Tuning an antibody against an E. coli peptidase M28 domain protein

The target is a peptidase M28 domain-containing protein from Escherichia coli, possibly just one domain of it: MHYHQRPDTLRPEQLEKTVRYLTQTVHPRSADNIDNLNRSAEYIKEVFISSGARVTAQDIPITGGPYKNIVANYGPADGPLIIIGAHYDSVSSYENDQLTYTPGADDNASGVAGLLELARLLQQQAPKTGVQLVAYASEEPPFFRSDEMGSAVHAASLERPVKLMIALEMIGYYDSTA

The starting binder is an antibody Fv with heavy (VH) and light (VL) chains: VH: EVKLHQSGAELVNPGASVKISCKAPGYNLTSSFMEWVKQRPGHGLEWIGEIDTETGNTNYNEKFKDKATFTADTSSNTAYMQLSSLTSDDSAVYYCAKSPIRYWGQGTTVTVSS VL: DIELTQSPSSMYASLGERVTITCKASQDINGFVNWFQQKPGKSPKTLIYHDFLENDGVPSRFSGSGSGQDYSLIISSLEFEDMGIYYCLQHFNLLFTFGGGTKLELK

Predicted complex (target, then binder):
């Protein structure tokens, strides 16, 4: 019986579940592994929807896609907007002329896990100011610092005044030798 | 609420092919992946595979790789599954579902005459 | 393939009773379990997805729980309309597999 549960408490097991999914089931979730990337987007979208968000997918117009940002809206549909974002793509790179992939647990599965837990808190307590939670694609090389970055596409589309923007990156860094 | 509408029941001869359609609403807030599932009378459910309706990429259960072919038409929001070289073992109810198998179609009964 | 074993295969229960149906996976599936209800002649209806996320319009008496290899669907107070067959599904490894089903009948 859970009458005295504190629903505003973050849950480490839920953070771990998200990180394990992103780093194991849909690994690598990189630009060159579009099925895994889209599966990651599906998971994020389903959690946002289940948390009561108004969710849209925002296409990123680049070759190799479709790549998309997942945008979850809470609170008033008009007026100032608070944006909290995390990228969900992982990186591939060449090291010693070999293509390698990282699981991306700390960059940026942990940021996504934090974002999804914020979604659950916003369901419990509707905000008085519009809040947008955004999972960004195309944030890693080769798209870094380009108009093709997911965050750049999202920023260019904004029509509401932005009160605050927060990026969740590497928030759960874990330097374990295991 | 997402509603998926499938094409009607099929009665076909052995060796023939059948194509089942699954129409999604024109506005879709859920996954771009469409799942296909088989249910034989008195048996459980079997996952056939999936198609990403945006890219056309498919992922088949190896058991059905030579039996089923998925396609999609984004202009009509319709996914298709073609079943080929039909035998009595293919007589079943076939479902489409939106990934991660959250919303189901009404099912399409395929009966292969013997 | 990840095998799912449901228990019991069938059961009888009374109105108002708390009902628990279990789904055991052959390996850790990290909570990626869906639960479905199927009534005779109808398509399945998703009750719970991702272990504990309630689908649209599902009564609050349905809940999921579990971790690792062991998962449960709980009906807190059985109603007449809850009769049918219940299935679990794992979607952890992108080769989706279903449990064999649990038939729930009124006593």
């Amino acid at each position: 019986m859970h009458y005295h549960q504190r629903p505003d408490t973050l849950r480490p097991e839920q953070l771990e579940k998200t990180v394990r999914y992103l780093t194991q089931t849909v690994h690598p979730r990189s630009a060159d592994n579009i099925d895994n990337l889209n599966r990651s987007a599906e998971y994020i979208k389903e959690v946002f929807i289940s948390s009561g968000a108004r969710v849209t997918a925002q296409d990123i117009p680049i070759t190799g896609g479709p790549y998309k940002n997942i945008v979850a809206n809470y609170g008033p549909a008009d007026g100032p907007l608070i944006i909290i974002g995390a990228h969900y793509d992982s990186v591939s790179s060449y090291e010693n002329d070999q293509l390698t992939y990282t699981p991306g647990a700390d960059d940026n599965a942990s940021g996504v896990a934090g974002l999804l837990e914020l979604a659950r808190l916003l369901q419990q307590q509707a905000p008085k100011t519009g809040v947008q939670l955004v999972a960004y694609a195309s944030e890693e090389p080769p798209f870094f610092r380009s108009d093709e970055m997911g965050s750049a596409v999202h920023a260019a589309s904004l029509e509401r005044p932005v009160k605050l923007m927060i990026a969740l990156e590497m928030i759960g860094y874990y330097d374990s030798t295991a | 609420e997402v509603k998926l509408h499938q094409s009607g029941a099929e009665l076909v001869n052995p060796g023939a092919s059948v194509k089942i359609s699954c129409k999604a609403p024109g506005y879709n807030l859920t996954s771009s992946f469409m799942e296909w599932v088989k249910q034989r009378p008195g048996h459980g459910l079997e996952w056939i595979g999936e198609i990403d309706t945006e890219t056309g990429n498919t992922n088949y259960n190896e058991k059905f790789k030579d039996k089923a072919t998925f396609t999609a038409d984004t202009s009509s929001n319709t996914a298709y599954m073609q079943l080929s070289s039909l035998t009595s073992d293919d007589s079943a109810v076939y479902y489409c579902a939106k990934s991660p198998i959250r919303y189901w179609g009404q099912g399409t009964t395929v009966t292969v005459s013997s | 393939d990840i095998e799912l074993t449901q228990s019991p295969s069938s059961m009888y229960a009374s109105l108002g009773e708390r009902v628990t149906i279990t789904c055991k996976a052959s390996q850790d599936i990290n909570g990626f379990v869906n639960w479905f209800q199927q009534k005779p002649g109808k398509s399945p209806k998703t009750l719970i997805y991702h272990d504990f996320l309630e689908n649209d319009g599902v009564p609050s008496r349905f809940s999921g729980s579990g971790s690792g290899q062991d998962y449960s669907l709980i009906i807190s107070s059985l109603e007449f309309e809850d009769m049918g067959i219940y299935y679990c599904l794992q979607h952890f490894n992108l080769l989706f597999t279903f449990g064999g089903g649990t038939k729930l009948e009124l006593k």

The site is largely helical. One stretch of the target presents Lys17, Arg20, Tyr21 and Thr25, and another Asp35, Asn38, Arg39, Glu42, Tyr43, Lys45 and Glu46. Numbering is sequential along each chain and follows no antibody scheme.

Each round alters the template, meaning the best design so far. Every structure and every gain, loss or tie described here is computed, not measured.

Q: VH Ser32, in CDR-H1, only grazes target Lys45 and Lys68. What does Ser32 to Tyr do?

A: The design is predicted to bind better and becomes the template. The tyrosine lies against target Glu42, Lys45 and Glu46 and hydrogen-bonds to Glu46. Its longer reach probably outweighs the contacts that neighbouring VH Ser31 loses with target Glu42.

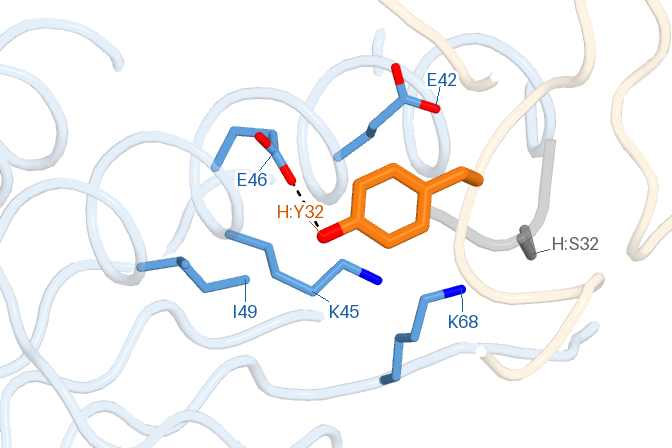
VH Ser32 to Tyr, with the old side chain gray, the new one orange and target residues, including Glu42, Lys45 and Glu46, blue. Each close-up shows one of several predicted models, with close polar atoms joined by dashes; a bond that most other predictions lack is treated as absent in the text.

Q: VH Tyr32 now covers that patch, while VH Thr53 in CDR-H2 has no consistent target contact. What about Tyr32 to Asp with Thr53 to Leu?

A: Predicted binding is far worse, and the template stays. No reliable bound structure emerges. Aspartate may be repelled by target Glu42 and Glu46, but the leucine could also be responsible.

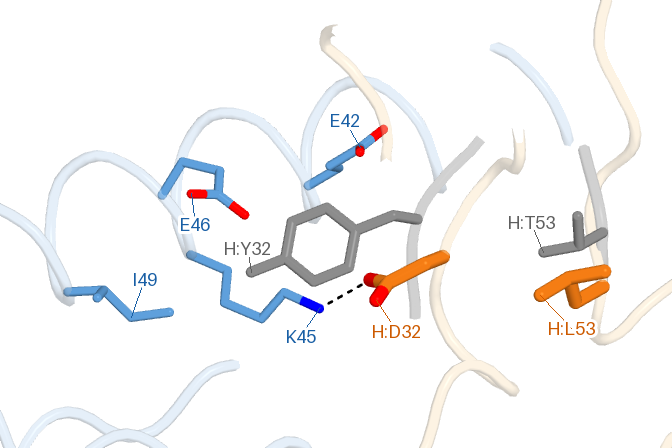
VH Tyr32 to Asp and Thr53 to Leu, with target Glu42, Lys45 and Glu46.

Q: VH Asp52 in CDR-H2 hydrogen-bonds to target Asn38 and sits against the like-charged Asp35. VL Phe32 in CDR-L1 touches target Tyr21 and Tyr43. How do Asp52 to Tyr and Phe32 to Ile fare together?

A: The pair is predicted to bind better, and both changes are carried forward. The binder shifts, leaving VH Tyr52 against target Asn38 and VL Ile32 against target Tyr21. Relief of charge repulsion is a plausible reason, though VH Glu54 now approaches target Asp59, and neither change can be credited alone.

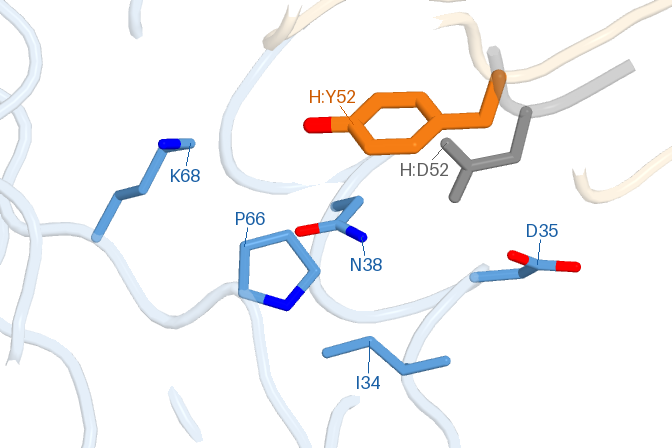
VH Asp52 to Tyr, with target Asp35, Asn38 and Pro66.

Q: VL Gly31 in CDR-L1 hydrogen-bonds through its backbone to target Lys17. What follows from Gly31 to Lys?

A: The variant is predicted to bind far worse and is dropped. It cannot be placed on the target with confidence. A long, positive side chain may crowd this spot or repel target Lys17, and the loop may need glycine's flexibility.

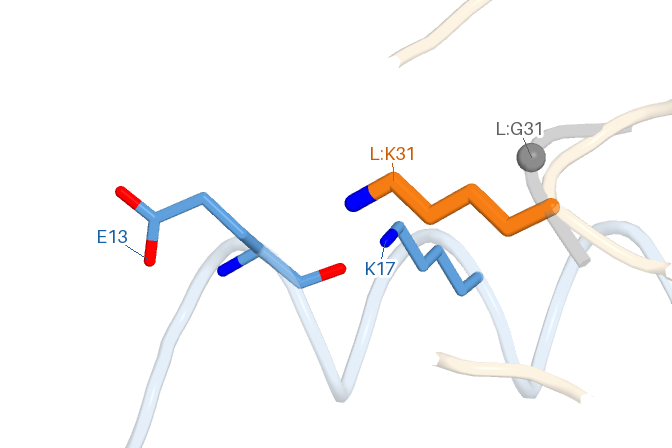
VL Gly31 to Lys, laid onto the earlier design's pose, with target Glu13 and Lys17.

Q: The backbone of VH Ser31 in CDR-H1 hydrogen-bonds to target Lys45, and VL Phe52 in CDR-L2 rests on target Val47, Ser50 and Arg120. What about Ser31 to Pro with Phe52 to Tyr?

A: This combination is predicted to bind worse, so neither is kept. The proline retains the backbone bond and touches target Lys68. The tyrosine meets target Gln14 and hydrogen-bonds to Arg120, but leaves Val47 and Ser50. That lost packing may be the cost, although the two changes cannot be separated.

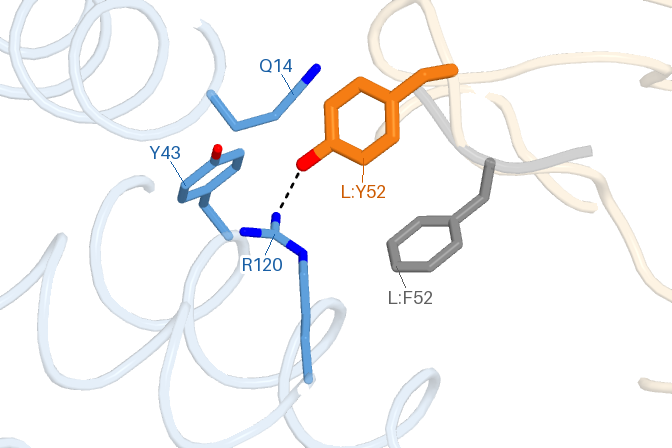
VL Phe52 to Tyr, with the old binder laid onto the new pose, beside target Gln14, Tyr43 and Arg120.

Q: In the current template, VH Tyr32 only brushes target Glu42 and Lys45. What does Tyr32 to Lys do?

A: Predicted binding is about the same, and tyrosine stays. The binder shifts, and the lysine lies near the like-charged target Lys45. The tie suggests that this position matters less than it did before the binder moved in round three.

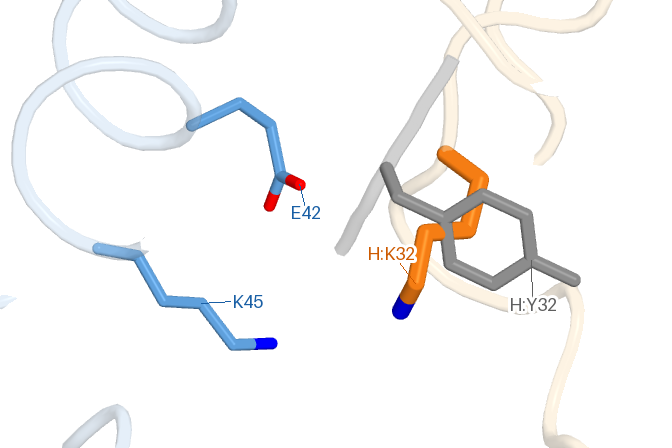
VH Tyr32 to Lys, with target Glu42 and Lys45.

Q: VL Ile32 leans on target Tyr21. How does Ile32 to Trp fare?

A: It is predicted to bind about equally well, so isoleucine remains. The larger ring spans target Lys17, Tyr21 and Tyr43, and VH Lys98 gains a salt bridge to target Glu42. The contacts do not explain why this brings no gain.

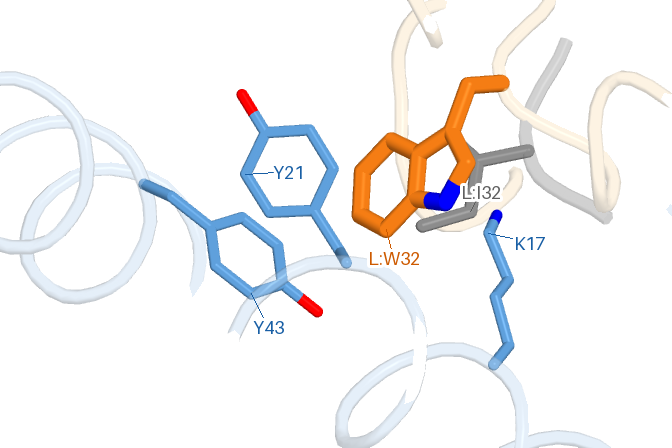
VL Ile32 to Trp, with target Lys17, Tyr21 and Tyr43.

Q: VL Asp28 in CDR-L1 forms a salt bridge with target Arg20. What happens with Asp28 to Trp?

A: The design is predicted to bind worse and is set aside. Tryptophan hardly reaches the arginine. CDR-L3 also rearranges, with VL Phe92 and Leu94 releasing target Thr25 as VL His91 meets target Thr25 and Arg39. Losing the charge pair is the likely cause.

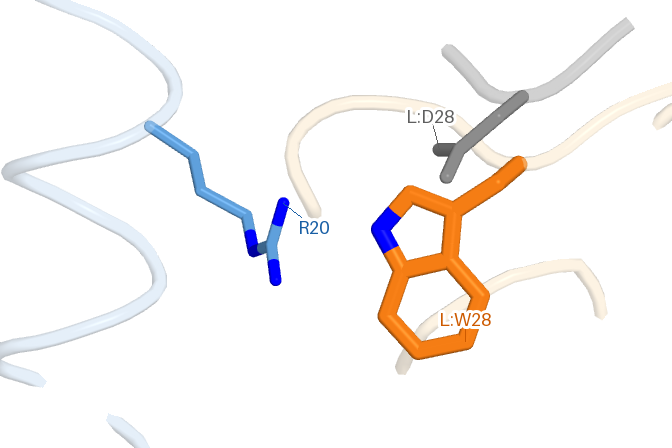
VL Asp28 to Trp, with target Arg20.

Q: VH Ser99 in CDR-H3 hydrogen-bonds to target Glu46, which the framework residue VL Tyr49 also touches. What about Ser99 to Lys with Tyr49 to His?

A: Together they are predicted to bind far worse and are discarded. No dependable complex is obtained. Lysine might seem suited to a glutamate, but may be too long for serine's space, and the histidine may contribute too.

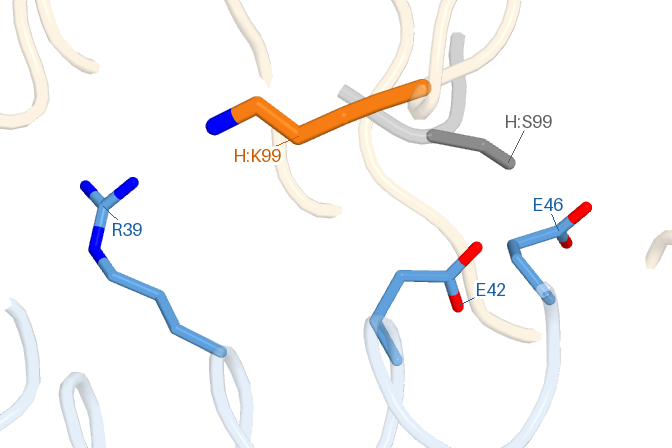
VH Ser99 to Lys, with target Arg39, Glu42 and Glu46.

Q: VH Ser99 again starts out bonded to target Glu46, and VL Asn30 in CDR-L1 lies against target Arg20. What do Ser99 to Thr and Asn30 to Ser do?

A: The prediction is worse binding, and the template holds. Threonine touches target Glu42 and Glu46 without the hydrogen bond, while the shorter serine only skims the target. VL Asp28 loses its bridge to target Arg20, and CDR-L3 rearranges as before. Either change could be at fault.

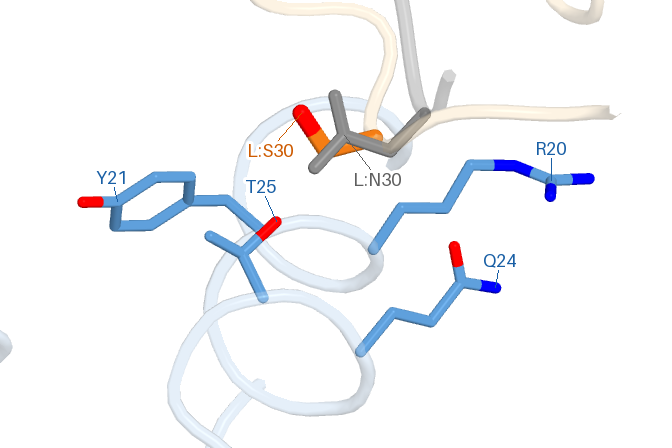
VL Asn30 to Ser, with target Arg20, Tyr21 and Gln24.

Q: VL Asp28 still pairs with target Arg20 in the template. What does Asp28 to Asn do?

A: This variant is predicted to bind worse, so aspartate stays. Asparagine makes no lasting target contact, and CDR-L3 again rearranges around target Thr25. Since asparagine is nearly the same size but neutral, charge is probably what both replacements here lack.

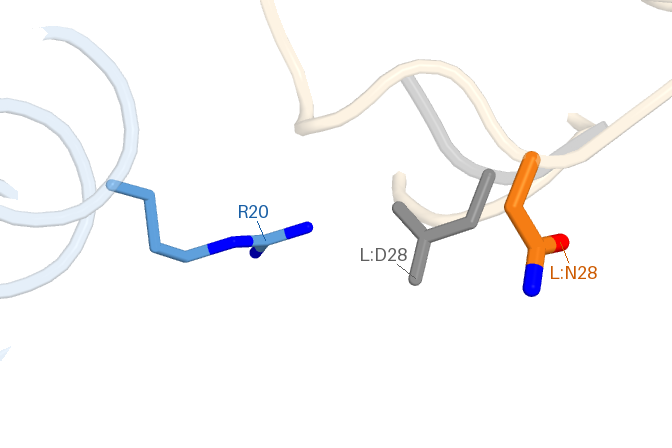
VL Asp28 to Asn, with target Arg20.

Q: VH Pro100 in CDR-H3 makes only glancing contact with target Arg39 and Glu42. How does Pro100 to Leu fare?

A: It is predicted to bind better and becomes the template. Leucine settles against target Arg39 and Tyr43, probably filling space along the arginine's hydrocarbon stem and the aromatic ring. Meanwhile VL Asp51 switches its salt bridge from target Lys17 to Arg120.

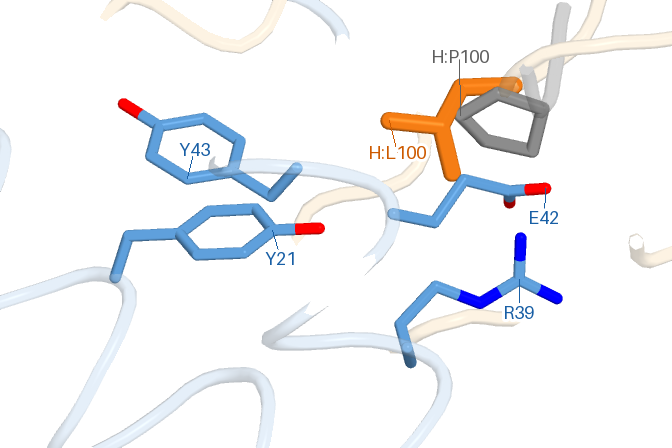
VH Pro100 to Leu, with target Arg39, Glu42 and Tyr43.

Q: VH Phe33 in CDR-H1 covers target Asp35, Asn38, Arg39 and Glu42, and its backbone hydrogen-bonds to that glutamate. What follows from Phe33 to Pro?

A: Binding is predicted to be far worse, and phenylalanine stays. Proline keeps no stable hold on the target. VH Glu35 also loses its salt bridge to target Arg39, and VL His91 lets go of target Tyr21. The ring seems to anchor the wider interface, though proline may also distort the backbone.

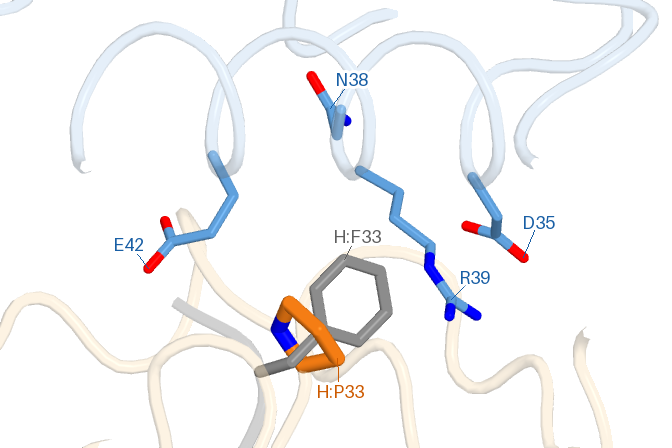
VH Phe33 to Pro, with target Asp35, Asn38, Arg39 and Glu42.

Q: VH Leu29 in CDR-H1 touches target Lys45 and the strand residues Thr56 and Ala57. What about Leu29 to Phe?

A: Predicted binding is essentially unchanged, and leucine is retained. Phenylalanine keeps those contacts and adds target Val55, suggesting that either hydrophobic side chain serves.

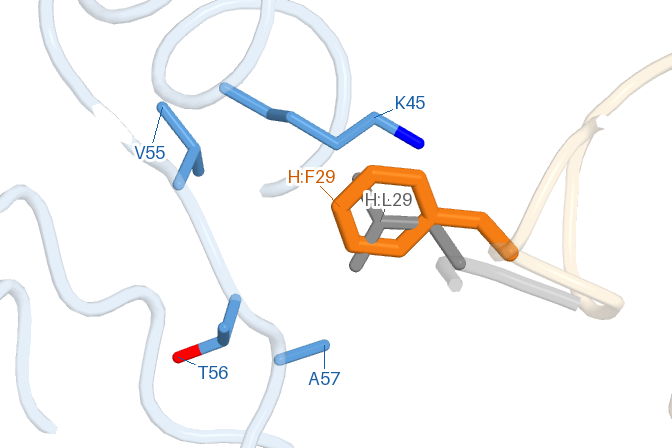
VH Leu29 to Phe, with target Lys45, Val55, Thr56 and Ala57.

Q: VL Asp51 in CDR-L2 touches target Tyr3 and forms a salt bridge with target Arg120. What does Asp51 to Glu do?

A: The two are predicted to bind about equally, so the template stands. Glutamate touches target Gln14 and pairs with Lys17 instead, while VL Phe52 loses contact with target Arg120. One charge pair apparently substitutes for the other.

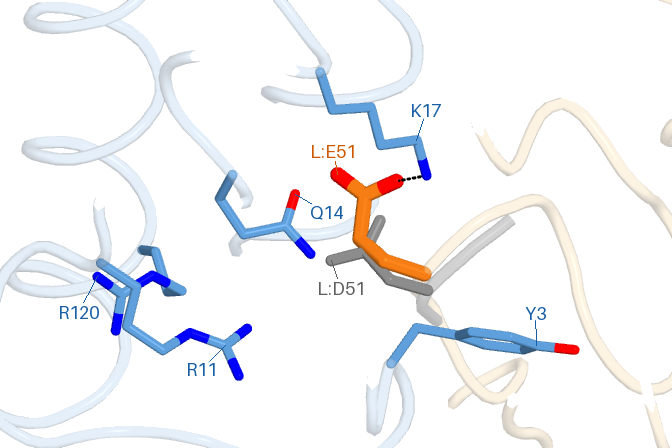
VL Asp51 to Glu, with target Tyr3, Gln14, Lys17 and Arg120.

The best design overall carries VH Ser32 to Tyr, VH Asp52 to Tyr, VH Pro100 to Leu and VL Phe32 to Ile. It is predicted to bind far better than the start, with a confidently modelled interface.

Its sequence is: VH: EVKLHQSGAELVNPGASVKISCKAPGYNLTSYFMEWVKQRPGHGLEWIGEIYTETGNTNYNEKFKDKATFTADTSSNTAYMQLSSLTSDDSAVYYCAKSLIRYWGQGTTVTVSS VL: DIELTQSPSSMYASLGERVTITCKASQDINGIVNWFQQKPGKSPKTLIYHDFLENDGVPSRFSGSGSGQDYSLIISSLEFEDMGIYYCLQHFNLLFTFGGGTKLELK

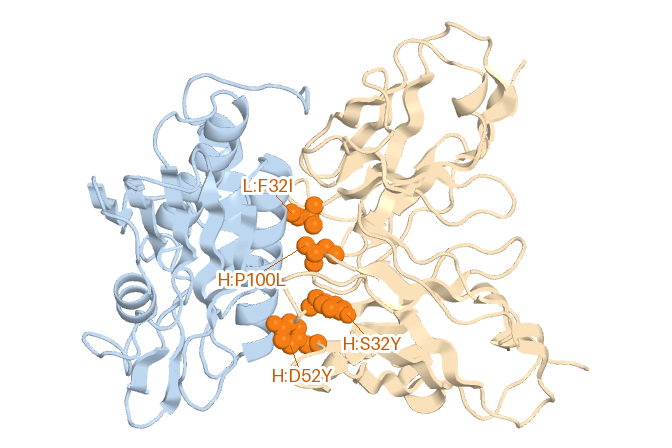
The whole final complex, with the target pale blue, the binder pale orange and side chains that differ from the start as orange spheres.

The predictions favor a binder that combines snug packing with complementary charges. Aromatic VH Phe33 and hydrophobic VH Leu100 lie against target Arg39, which pairs with acidic VH Glu35 and Glu50. Target Glu46 takes a hydrogen bond from small VH Ser99 and a salt bridge from VH Arg102. Target Arg20 calls for a negative charge at VL position 28. Tyrosine is favored over serine at VH position 32, while the case for tyrosine at VH position 52 rests on a paired change.

There is predicted latitude for Leu or Phe at VH position 29, Tyr or Lys at VH position 32, Ile or Trp at VL position 32, and either acid at VL position 51. The predictions disfavor proline in place of VH Phe33, lysine in place of VL Gly31 and neutral replacements for VL Asp28. Less certainly, because each came with a second change, they argue against aspartate at VH position 32 and larger side chains at VH position 99.